Mutating a minibinder against peptidyl-dipeptidase Dcp

The target is peptidyl-dipeptidase Dcp from Bacteroidota, or possibly one domain of it.

Target sequence: MGNDSITIRNTFLPSDLELVALLHGKVYGEEHGFPESFETEVRRGLQIFNQNYDPDKDQVWVVEKGSQLVGFILLFHREKNQAQLRYFILDKSCRGTGIGKRLMEEWMSFFREKKYDSAYLYTTSGLDAAVSLYEKHGFVKVSEETTMNFGFPLLEILFRLDKG

Starting binder: PLEALRRLRERYGDDPDFPADLALIFRRAPQLSEREFARLLDAVEEAYEELRRRRRSGSSSSSDDERRSF

Co-folded model of the target and the binder:
């Protein structure tokens, strides 16, 4: 029996960056029909996060099942004491196990601990499980716009959380 | 893939993150195709080069579009 336990790590190594980008390309490609340009732009965005990483303000959560990277989420500090939630993903193999809920709870705990004033995220259509988690934690839909940010038309839906 | 790994060790072996990263790369290799593994090694090399550049120069402004993106 191999080690199939789920672990969450808060370090982000160069090989993690590539594997998170590959996971995005795989999951969104297979399940949502996104083109290869999506993975390319996810990789670029992760590189920007890495270049601007501040250990006092930012956090990553890398989900591993055994030795395999199977999930991710990050918090990226932004201007005006905002936190952006980005790159939330779970491989199919670890869905329905409570890991998504745990990641969201840890993200919110870090957000509160660092005393951010607000948070935001962008998502797209067809991600109902993630949206349910966002709404349970007080995020509300604000607007939507079709963009070319990923090299193809993608509906991007803005959700915000203000400190109540 | 072996040539890329040799280059990584020669050039970045003294980076404090490299021993942990190398361990992860080896642990993950059996689960990757040859193409995926080669791409991983190339991406890791690029990432270590970017970290080296960041140490020599201050951060530059990022694109405003990434702040308004999925």
């Amino acid at each position: 029996m191999g080690n199939d336990s789920i672990t969450i790590r808060n370090t982000f190594l160069p090989s993690d960056l590539e594997l998170v980008a590959l996971l995005h390309g795989k999951v969104y490609g297979e399940e949502h029909g996104f083109p290869e340009s999506f993975e390319t732009e996810v990789r670029r965005g992760l590189q920007i996060f890495n270049q601007n990483y501040d250990p006092d303000k930012d956090q990553v959560w890398v989900v591993e099942k055994g030795s395999q990277l199977v999930g991710f989420i990050l918090l990226f500090h932004r201007e005006k004491n905002q936190a952006q939630l980005r790159y939330f993903i779970l491989d199919k193999s670890c869905r329905g196990t409570g890991i998504g809920k745990r990641l969201m709870e840890e993200w919110m705990s870090f957000f509160r601990e660092k005393k951010y004033d607000s948070a935001y995220l962008y998502t797209t259509s067809g991600l109902d499980a993630a949206v349910s988690l966002y709404e349970k934690h007080g995020f509300v839909k604000v607007s939507e716009e079709t963009t070319m940010n990923f090299g193809f038309p993608l509906l991007e839906i803005l959700f915000r959380l203000d400190k109540g | 893939p072996l040539e890329a790994l040799r280059r990584l060790r020669e050039r970045y072996g003294d980076d404090p993150d490299f021993p942990a990263d190398l361990a992860l790369i080896f642990r993950r290799a059996p689960q990757l195709s040859e193409r995926e593994f080669a791409r991983l090694l190339d991406a890791v090399e690029e990432a270590y080069e970017e970290l080296r550049r960041r140490r020599r120069s201050g951060s530059s402004s990022s694109s405003d579009d990434e702040r308004r993106s999925f």

All structures here are predictions, and every judgement of binding is computed from their interfaces rather than measured.

The starting binder serves as the first template, the best design so far on which mutations are made. R54I replaces its Arg54, a helix 3 residue that hydrogen-bonds to the backbone of target Asn50 and Gln51 and rests against Gln51. The design ranks about level, and the template stays. Ile54 keeps the packing without the hydrogen bonds, while binder Arg68 gains a salt bridge to target Glu145. Either those bonds matter little or the new bridge offsets them.

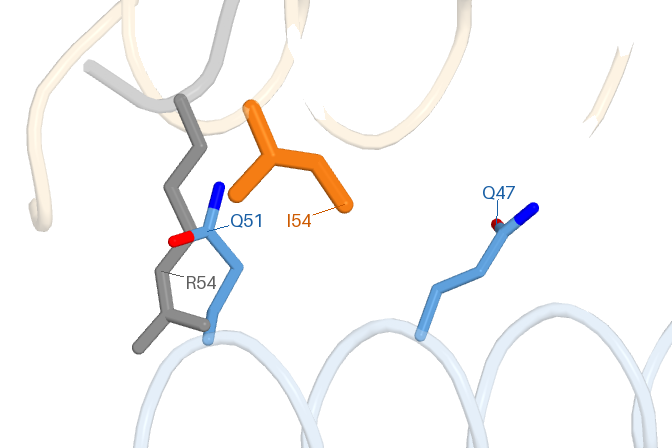
R54I beside target Gln47 and Gln51, with the old binder laid onto the new pose, the old side chain gray, the new one orange and target residues blue. These views use one predicted model apiece and draw its polar contacts as dashes; the text counts only contacts that most of the models share.

A20E changes a helix 2 alanine that only grazes target Leu13. The design ranks higher and becomes the template. Glu20 lies against Leu13, and binder Gln31 picks up contact with target Gln68. The longer side chain probably covers more of the leucine, and its negative charge may suit the nearby target Arg9, although no salt bridge appears.

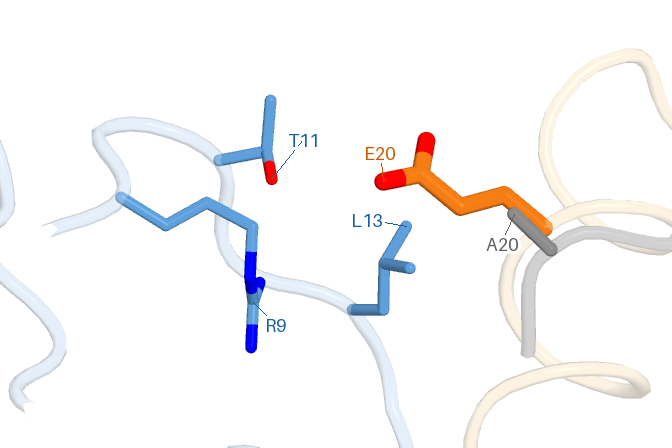
A20E with target Arg9, Thr11 and Leu13.

E20I+S69M alters that same glutamate on target Leu13, along with Ser69 in the binder's C-terminal tail, which hydrogen-bonds to target Gln84 and Arg86. By the model, this design is far less likely to bind, and it is dropped. The binder cannot be placed reliably, so there are no new contacts to interpret, and either mutation could be responsible.

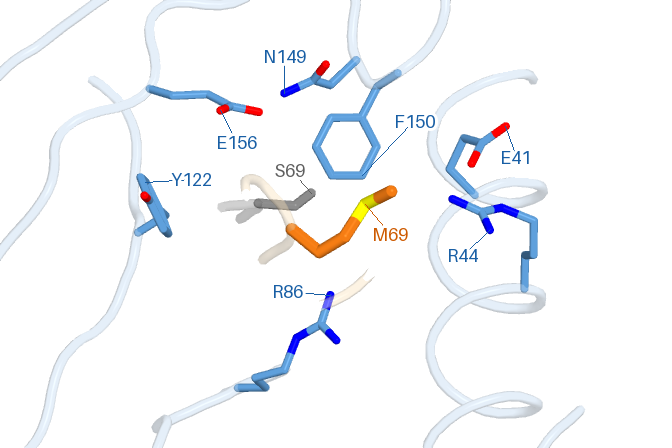
S69M among target Arg86, Tyr122, Asn149 and Glu156.

S69G alone removes the side chain of the tail serine bonded to target Gln84 and Arg86. The ranking is essentially unchanged, and the template keeps serine. Gly69 only brushes its surroundings, binder Arg68 loses a backbone hydrogen bond to target Asn149, and binder Asp65 gains a salt bridge to target Arg78. The tail seems able to trade one polar contact for another.

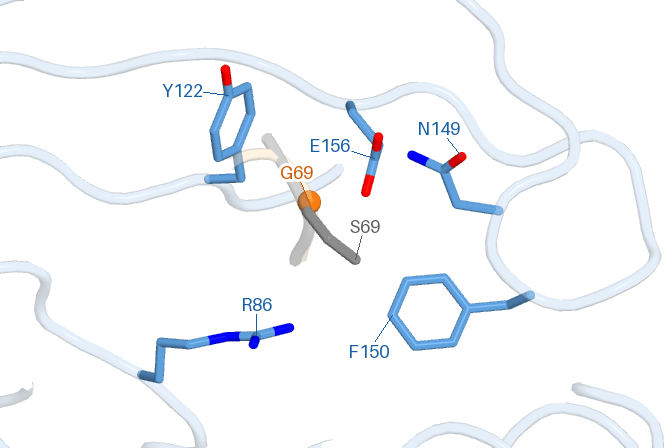
S69G near target Arg86, Tyr122 and Glu156.

L24W+R28K changes neighbouring turns of helix 2. Binder Leu24 rests on target Leu13, while binder Arg28 forms salt bridges with target Asp16 and Glu64, hydrogen-bonds to Ser15, touches Leu19 and sits near the like charge of Arg9. The modelled interface deteriorates sharply, and neither mutation is kept. No trustworthy arrangement emerges. Tryptophan may be too bulky here, or lysine may fail to reproduce arginine's bonds while still facing Arg9.

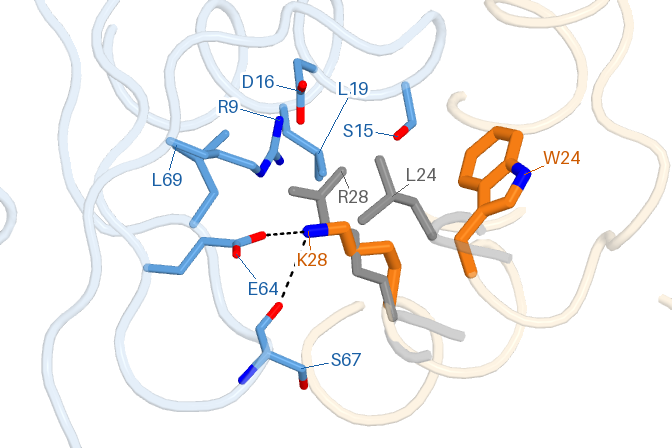
L24W+R28K with target Arg9, Ser15, Asp16, Leu19 and Glu64.

L32K puts a charge in the loop between helices 2 and 3, where the leucine makes only faint contact with target Leu19. The design underperforms in silico and is set aside. Its position on the target is uncertain. So small a contact hardly explains the loss, though the leucine might help hold the binder's own helices together.

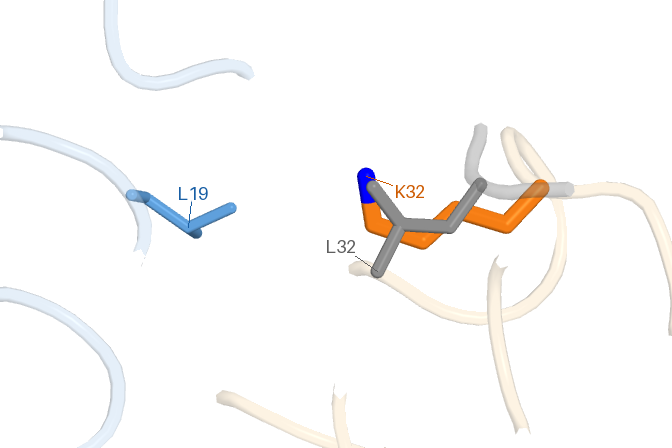
L32K beside target Leu19.

L40F+L51I exchanges two helix 3 leucines, the first seated against target Ser15 and Glu18, the second just within reach of target Pro14. This design ranks lower, so both leucines stay. The prediction settles on no dependable complex. A rigid ring at the more closely packed position 40 could crowd the target, but a cost from the branched isoleucine cannot be excluded.

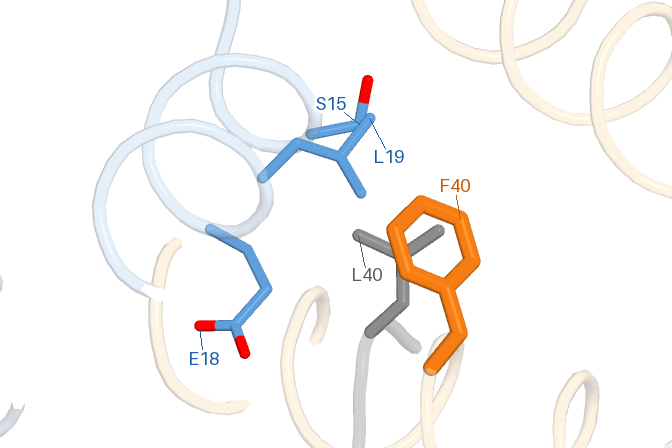
L40F with target Ser15, Glu18 and Leu19.

A43T enlarges a helix 3 alanine that sits against target Glu18. The modelled interface improves, and this design is the new template. Thr43 keeps the packing and adds a hydrogen bond to Glu18, and binder Arg39 now leans on that glutamate too. The likely benefit is a hydroxyl donor placed beside an acidic side chain with little added bulk.

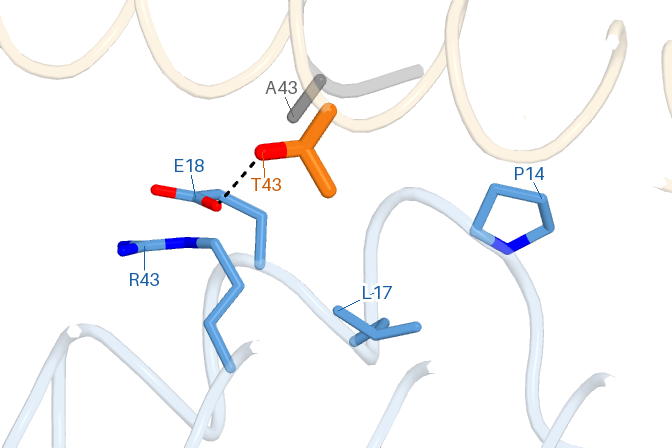
A43T with target Pro14, Leu17, Glu18 and Arg43.

D21N+L24K neutralizes binder Asp21, which touches target Leu13 and hydrogen-bonds to both the backbone and side chain of Ser15. It also replaces binder Leu24, now only loosely in contact with target Arg9, Leu13, Ser15, Asp16 and Glu64. The design ranks far lower and is discarded. With no reliable placement, the cause is open: an amide may accept the serine's hydrogen bonds less well than a carboxylate, or lysine may be repelled by Arg9.

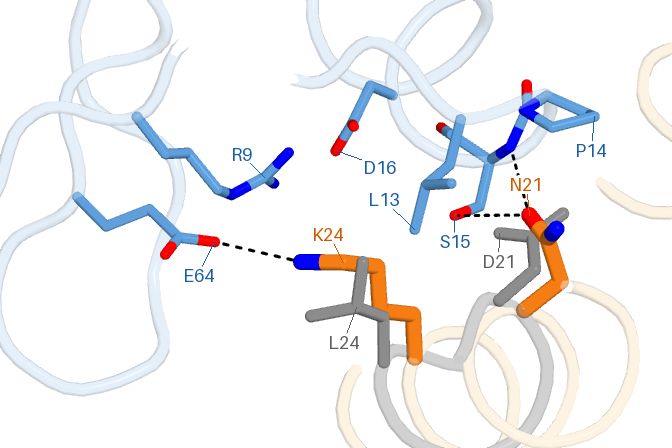
D21N+L24K with target Arg9, Leu13, Ser15 and Asp16.

L24I+R28N replaces the same loosely engaged leucine and shortens binder Arg28, which still bridges target Asp16 and Glu64 close to Arg9. The design outperforms the template in silico and takes its place. Ile24 fits against target Leu13 and Ser15, while Asn28 touches target Leu19 and hydrogen-bonds to the backbone of Leu69. Binder Asp21 gains contact with target Pro14, and binder Arg27 pairs with target Glu64, though it too lies near Arg9. Closer packing may outweigh the lost salt bridges, but neither mutation can be credited alone.

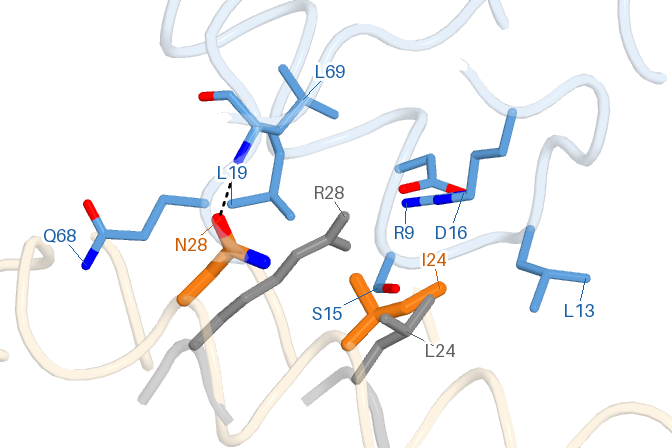
L24I+R28N with target Leu13, Ser15, Leu19 and Leu69.

E66D shortens a tail glutamate that scarcely reaches target Arg78 and Arg86. By the model, the design is about as likely to bind as before, and Glu66 is retained. Asp66 forms salt bridges with both arginines, makes a backbone hydrogen bond to Arg78 and touches target Ile48. These extra contacts bring no evident gain, perhaps because ordering a flexible tail has its own cost.

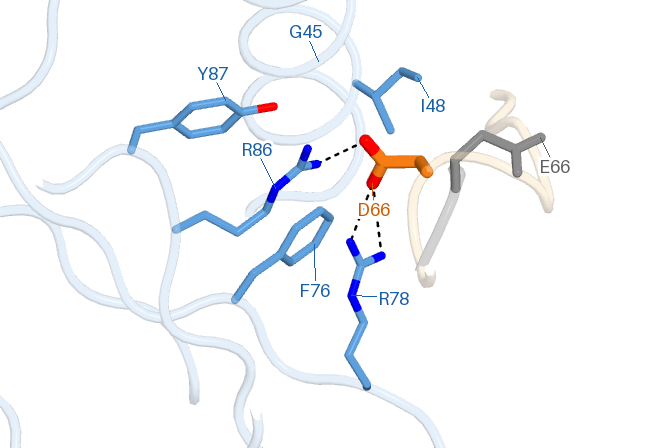
E66D with target Ile48, Arg78 and Arg86.

N28L+V44H+F70I changes three parts of the binder. Asn28 contacts target Leu19 and the Leu69 backbone, and Val44 covers target Pro14 and Ser15. The terminal Phe70 nestles in a largely aromatic pocket that includes target Tyr28, Phe38, Tyr122 and Phe150. The design underperforms heavily in silico and is not carried forward. It has no credible docked position. A lost hydrogen bond, crowding at Pro14 and an underfilled pocket are all plausible causes that cannot be separated.

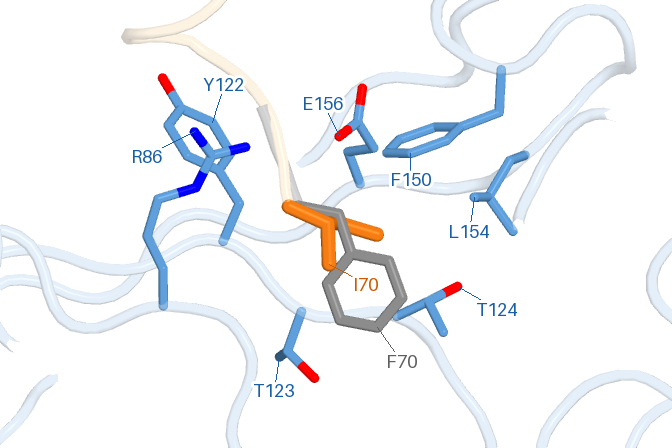
F70I with target Tyr122, Thr123, Thr124, Phe150 and Leu154.

I24N+E50A+S69G replaces binder Ile24, which lies on target Leu13 and Ser15, binder Glu50, which has no lasting contact, and binder Ser69, whose backbone bonds to target Gln84 and Arg86. The design is more likely to bind, by the model, and all three mutations enter the template. Asn24 still touches Leu13 and now hydrogen-bonds to target Ser15 and Asp16. Ala50 stays clear of the target, and Gly69 keeps the Arg86 bond. Among other shifts, binder Glu46 gains a hydrogen bond to target Gln47, and the tail loses bonds to target Tyr120 and Asn149. Since S69G was neutral earlier, Asn24 is the likeliest contributor, though it is not tested alone.

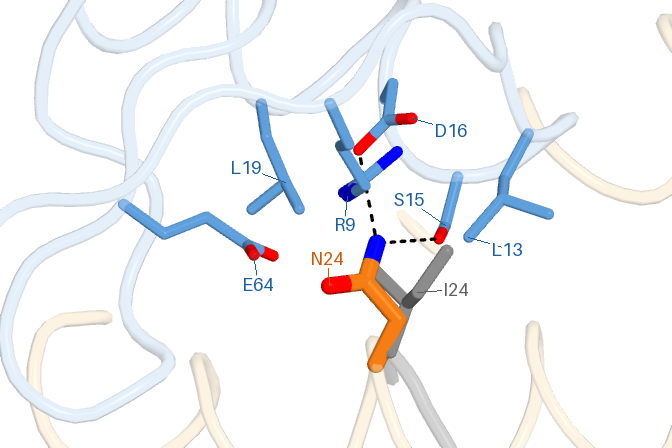
I24N with target Leu13, Ser15 and Asp16.

G69R puts a long, charged side chain on the tail glycine whose backbone bonds to target Arg86. The modelled interface holds steady, and the template is unchanged. Arg69 gives up that bond and lies against target Asn149, while binder Phe70 gains contact with target Leu127. Position 69 appears tolerant of size, which suggests that E20I was the more damaging half of E20I+S69M.

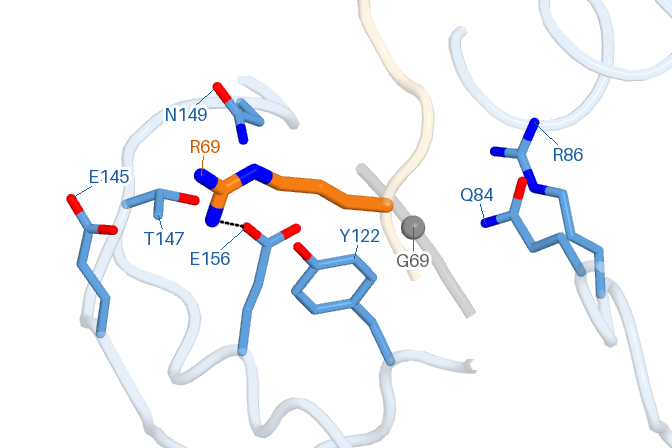
G69R with target Gln84, Arg86, Glu145 and Asn149.

E20R+R39A reverses the charge of binder Glu20, on target Leu13, and truncates binder Arg39, which touches target Glu18 and forms a salt bridge with target Glu39 near target Arg43. The design ranks much lower and is rejected. Arg20 and Ala39 retain only glancing contact with Leu13 and Glu18 respectively, and hydrogen bonds to target Gln47 and Arg86 disappear. Both helices lose packing, and a positive charge near target Arg9 may add to the cost.

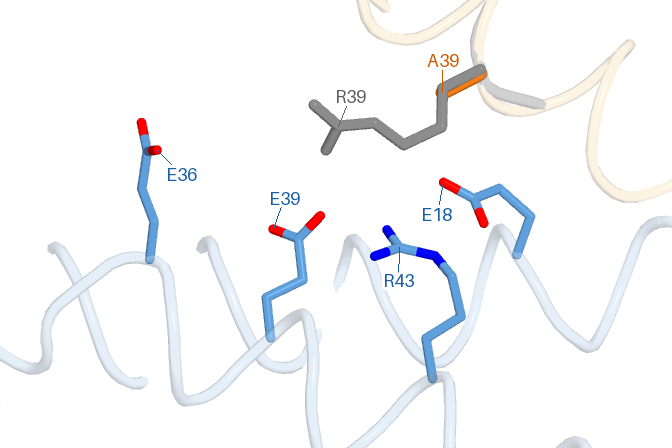
R39A with target Glu18, Glu36, Glu39 and Arg43.

Y48I removes a helix 3 aromatic ring that rests on target Pro14. The modelled interface deteriorates, so tyrosine stays. The isoleucine still touches Pro14, but binder Asp21 loses its packing against target Ser15, and binder Arg27 and Arg54 lose hydrogen bonds to target Gln68 and Asn50. Aromatic rings pair well with proline, and this one may help seat the binder as a whole.

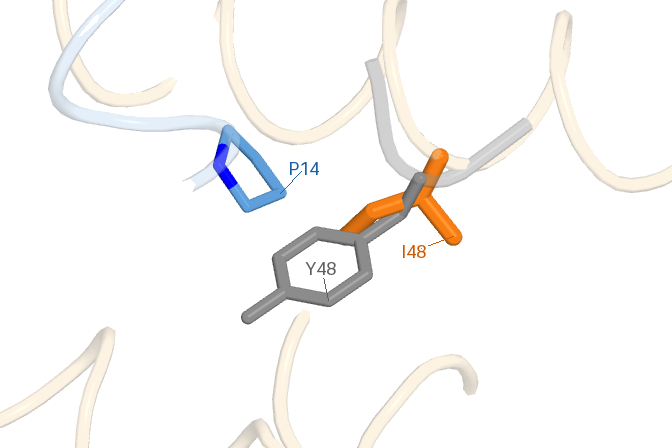
Y48I beside target Pro14.

D17L swaps a helix 2 aspartate lying against target Leu13 for a nonpolar residue of similar shape. The design outperforms in silico and becomes the template. Leu17 contacts both Leu13 and target Pro14. A hydrocarbon side chain probably suits this hydrophobic patch because it covers the surface without the cost of stripping water from a charge.

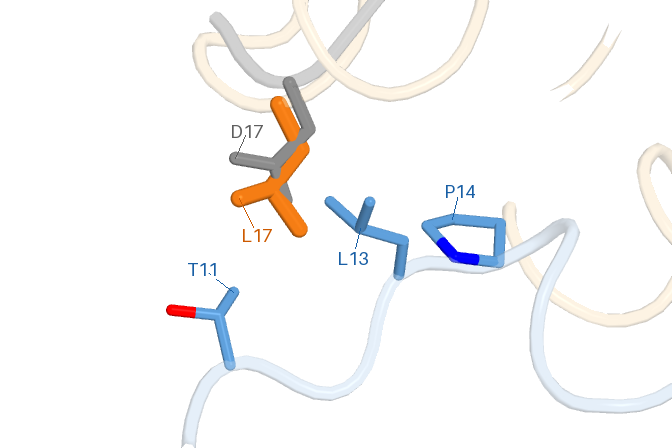
D17L with target Thr11, Leu13 and Pro14.

D21F+R54Y introduces two aromatic residues. Binder Asp21 touches target Leu13 and Pro14 and hydrogen-bonds to Ser15, while binder Arg54 bonds to target Asn50 and lies on Tyr53. The model finds the design far less likely to bind, and the template stands. The complex is too uncertain to show new contacts. Position 54 tolerated isoleucine earlier, so the loss of aspartate's bonds to Ser15 is the stronger suspect.

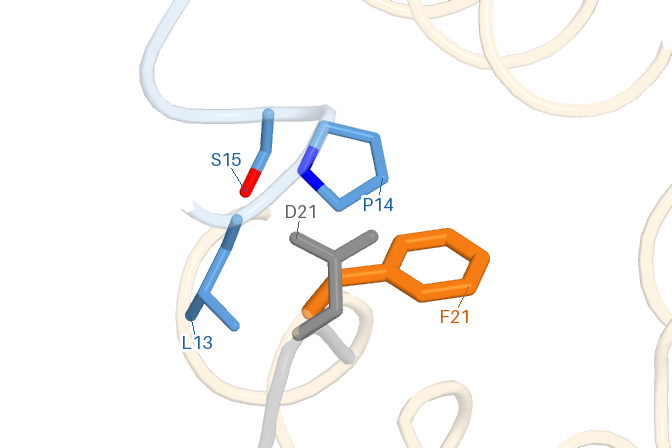
D21F with target Leu13, Pro14 and Ser15.

R39Y+L51N replaces binder Arg39, now against target Glu18 and the like-charged Arg43, and binder Leu51, at the edge of target Pro14. The design ranks lower and is not adopted. Tyr39 keeps the Glu18 contact, Asn51 hydrogen-bonds to target Asn50, and binder Glu66 gains a salt bridge to target Arg44. These contacts do not explain the decline, though asparagine is generally less favorable than leucine within a helix.

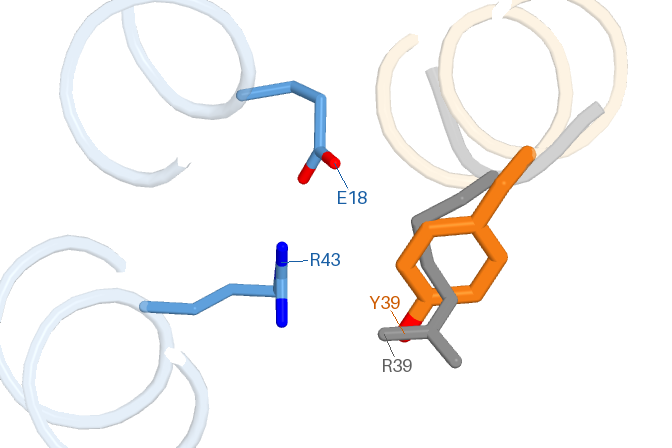
R39Y with target Glu18 and Arg43.

The best design overall is the template produced by D17L, which carries D17L+A20E+L24N+R28N+A43T+E50A+S69G relative to the start. It ranks far higher than the starting binder, and its interface is predicted with confidence.

Final binder: PLEALRRLRERYGDDPLFPEDLANIFRNAPQLSEREFARLLDTVEEAYEALRRRRRSGSSSSSDDERRGF

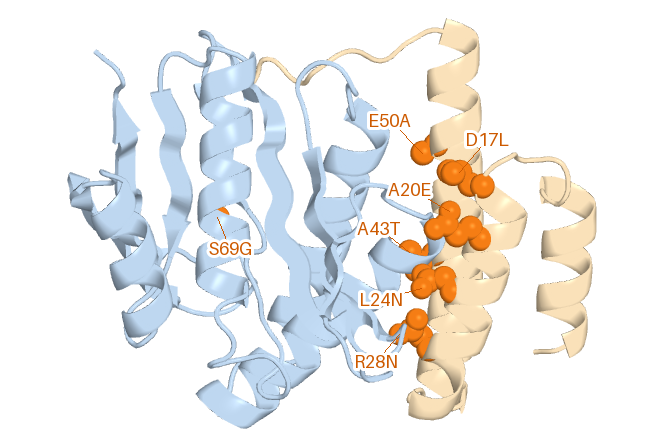
The whole final complex, with the target pale blue, the binder pale orange and side chains that differ from the start as orange spheres.

The predictions favor a binder whose helices 2 and 3 enclose the target stretch from Leu13 to Leu19. Target Leu13 and Pro14 suit nonpolar cover, supplied by binder Leu17, the stem of Glu20, Val44, Ala47 and the ring of Tyr48. Single mutations support the choices at 17, 20 and 48. Target Ser15, Asp16 and Glu18 suit compact hydrogen-bonding partners, namely binder Asp21, Asn24 and Thr43, of which only the threonine is tested alone. Binder Leu40 packs alongside them, and binder Asn28 reaches the backbone of target Leu69.

In the tail, the favored designs keep binder Phe70 in the pocket lined by target Tyr28 and Phe38, although its contribution is never isolated. The single changes at binder positions 54, 66 and 69 make little difference, even when they add salt bridges. The predictions argue against lysine at 32 and isoleucine at 48. With less certainty, because the mutations come in combination, they also disfavor replacing binder Glu20, Asp21 or Arg39, putting tryptophan or lysine at 24, and adding bulk at 40 or 44.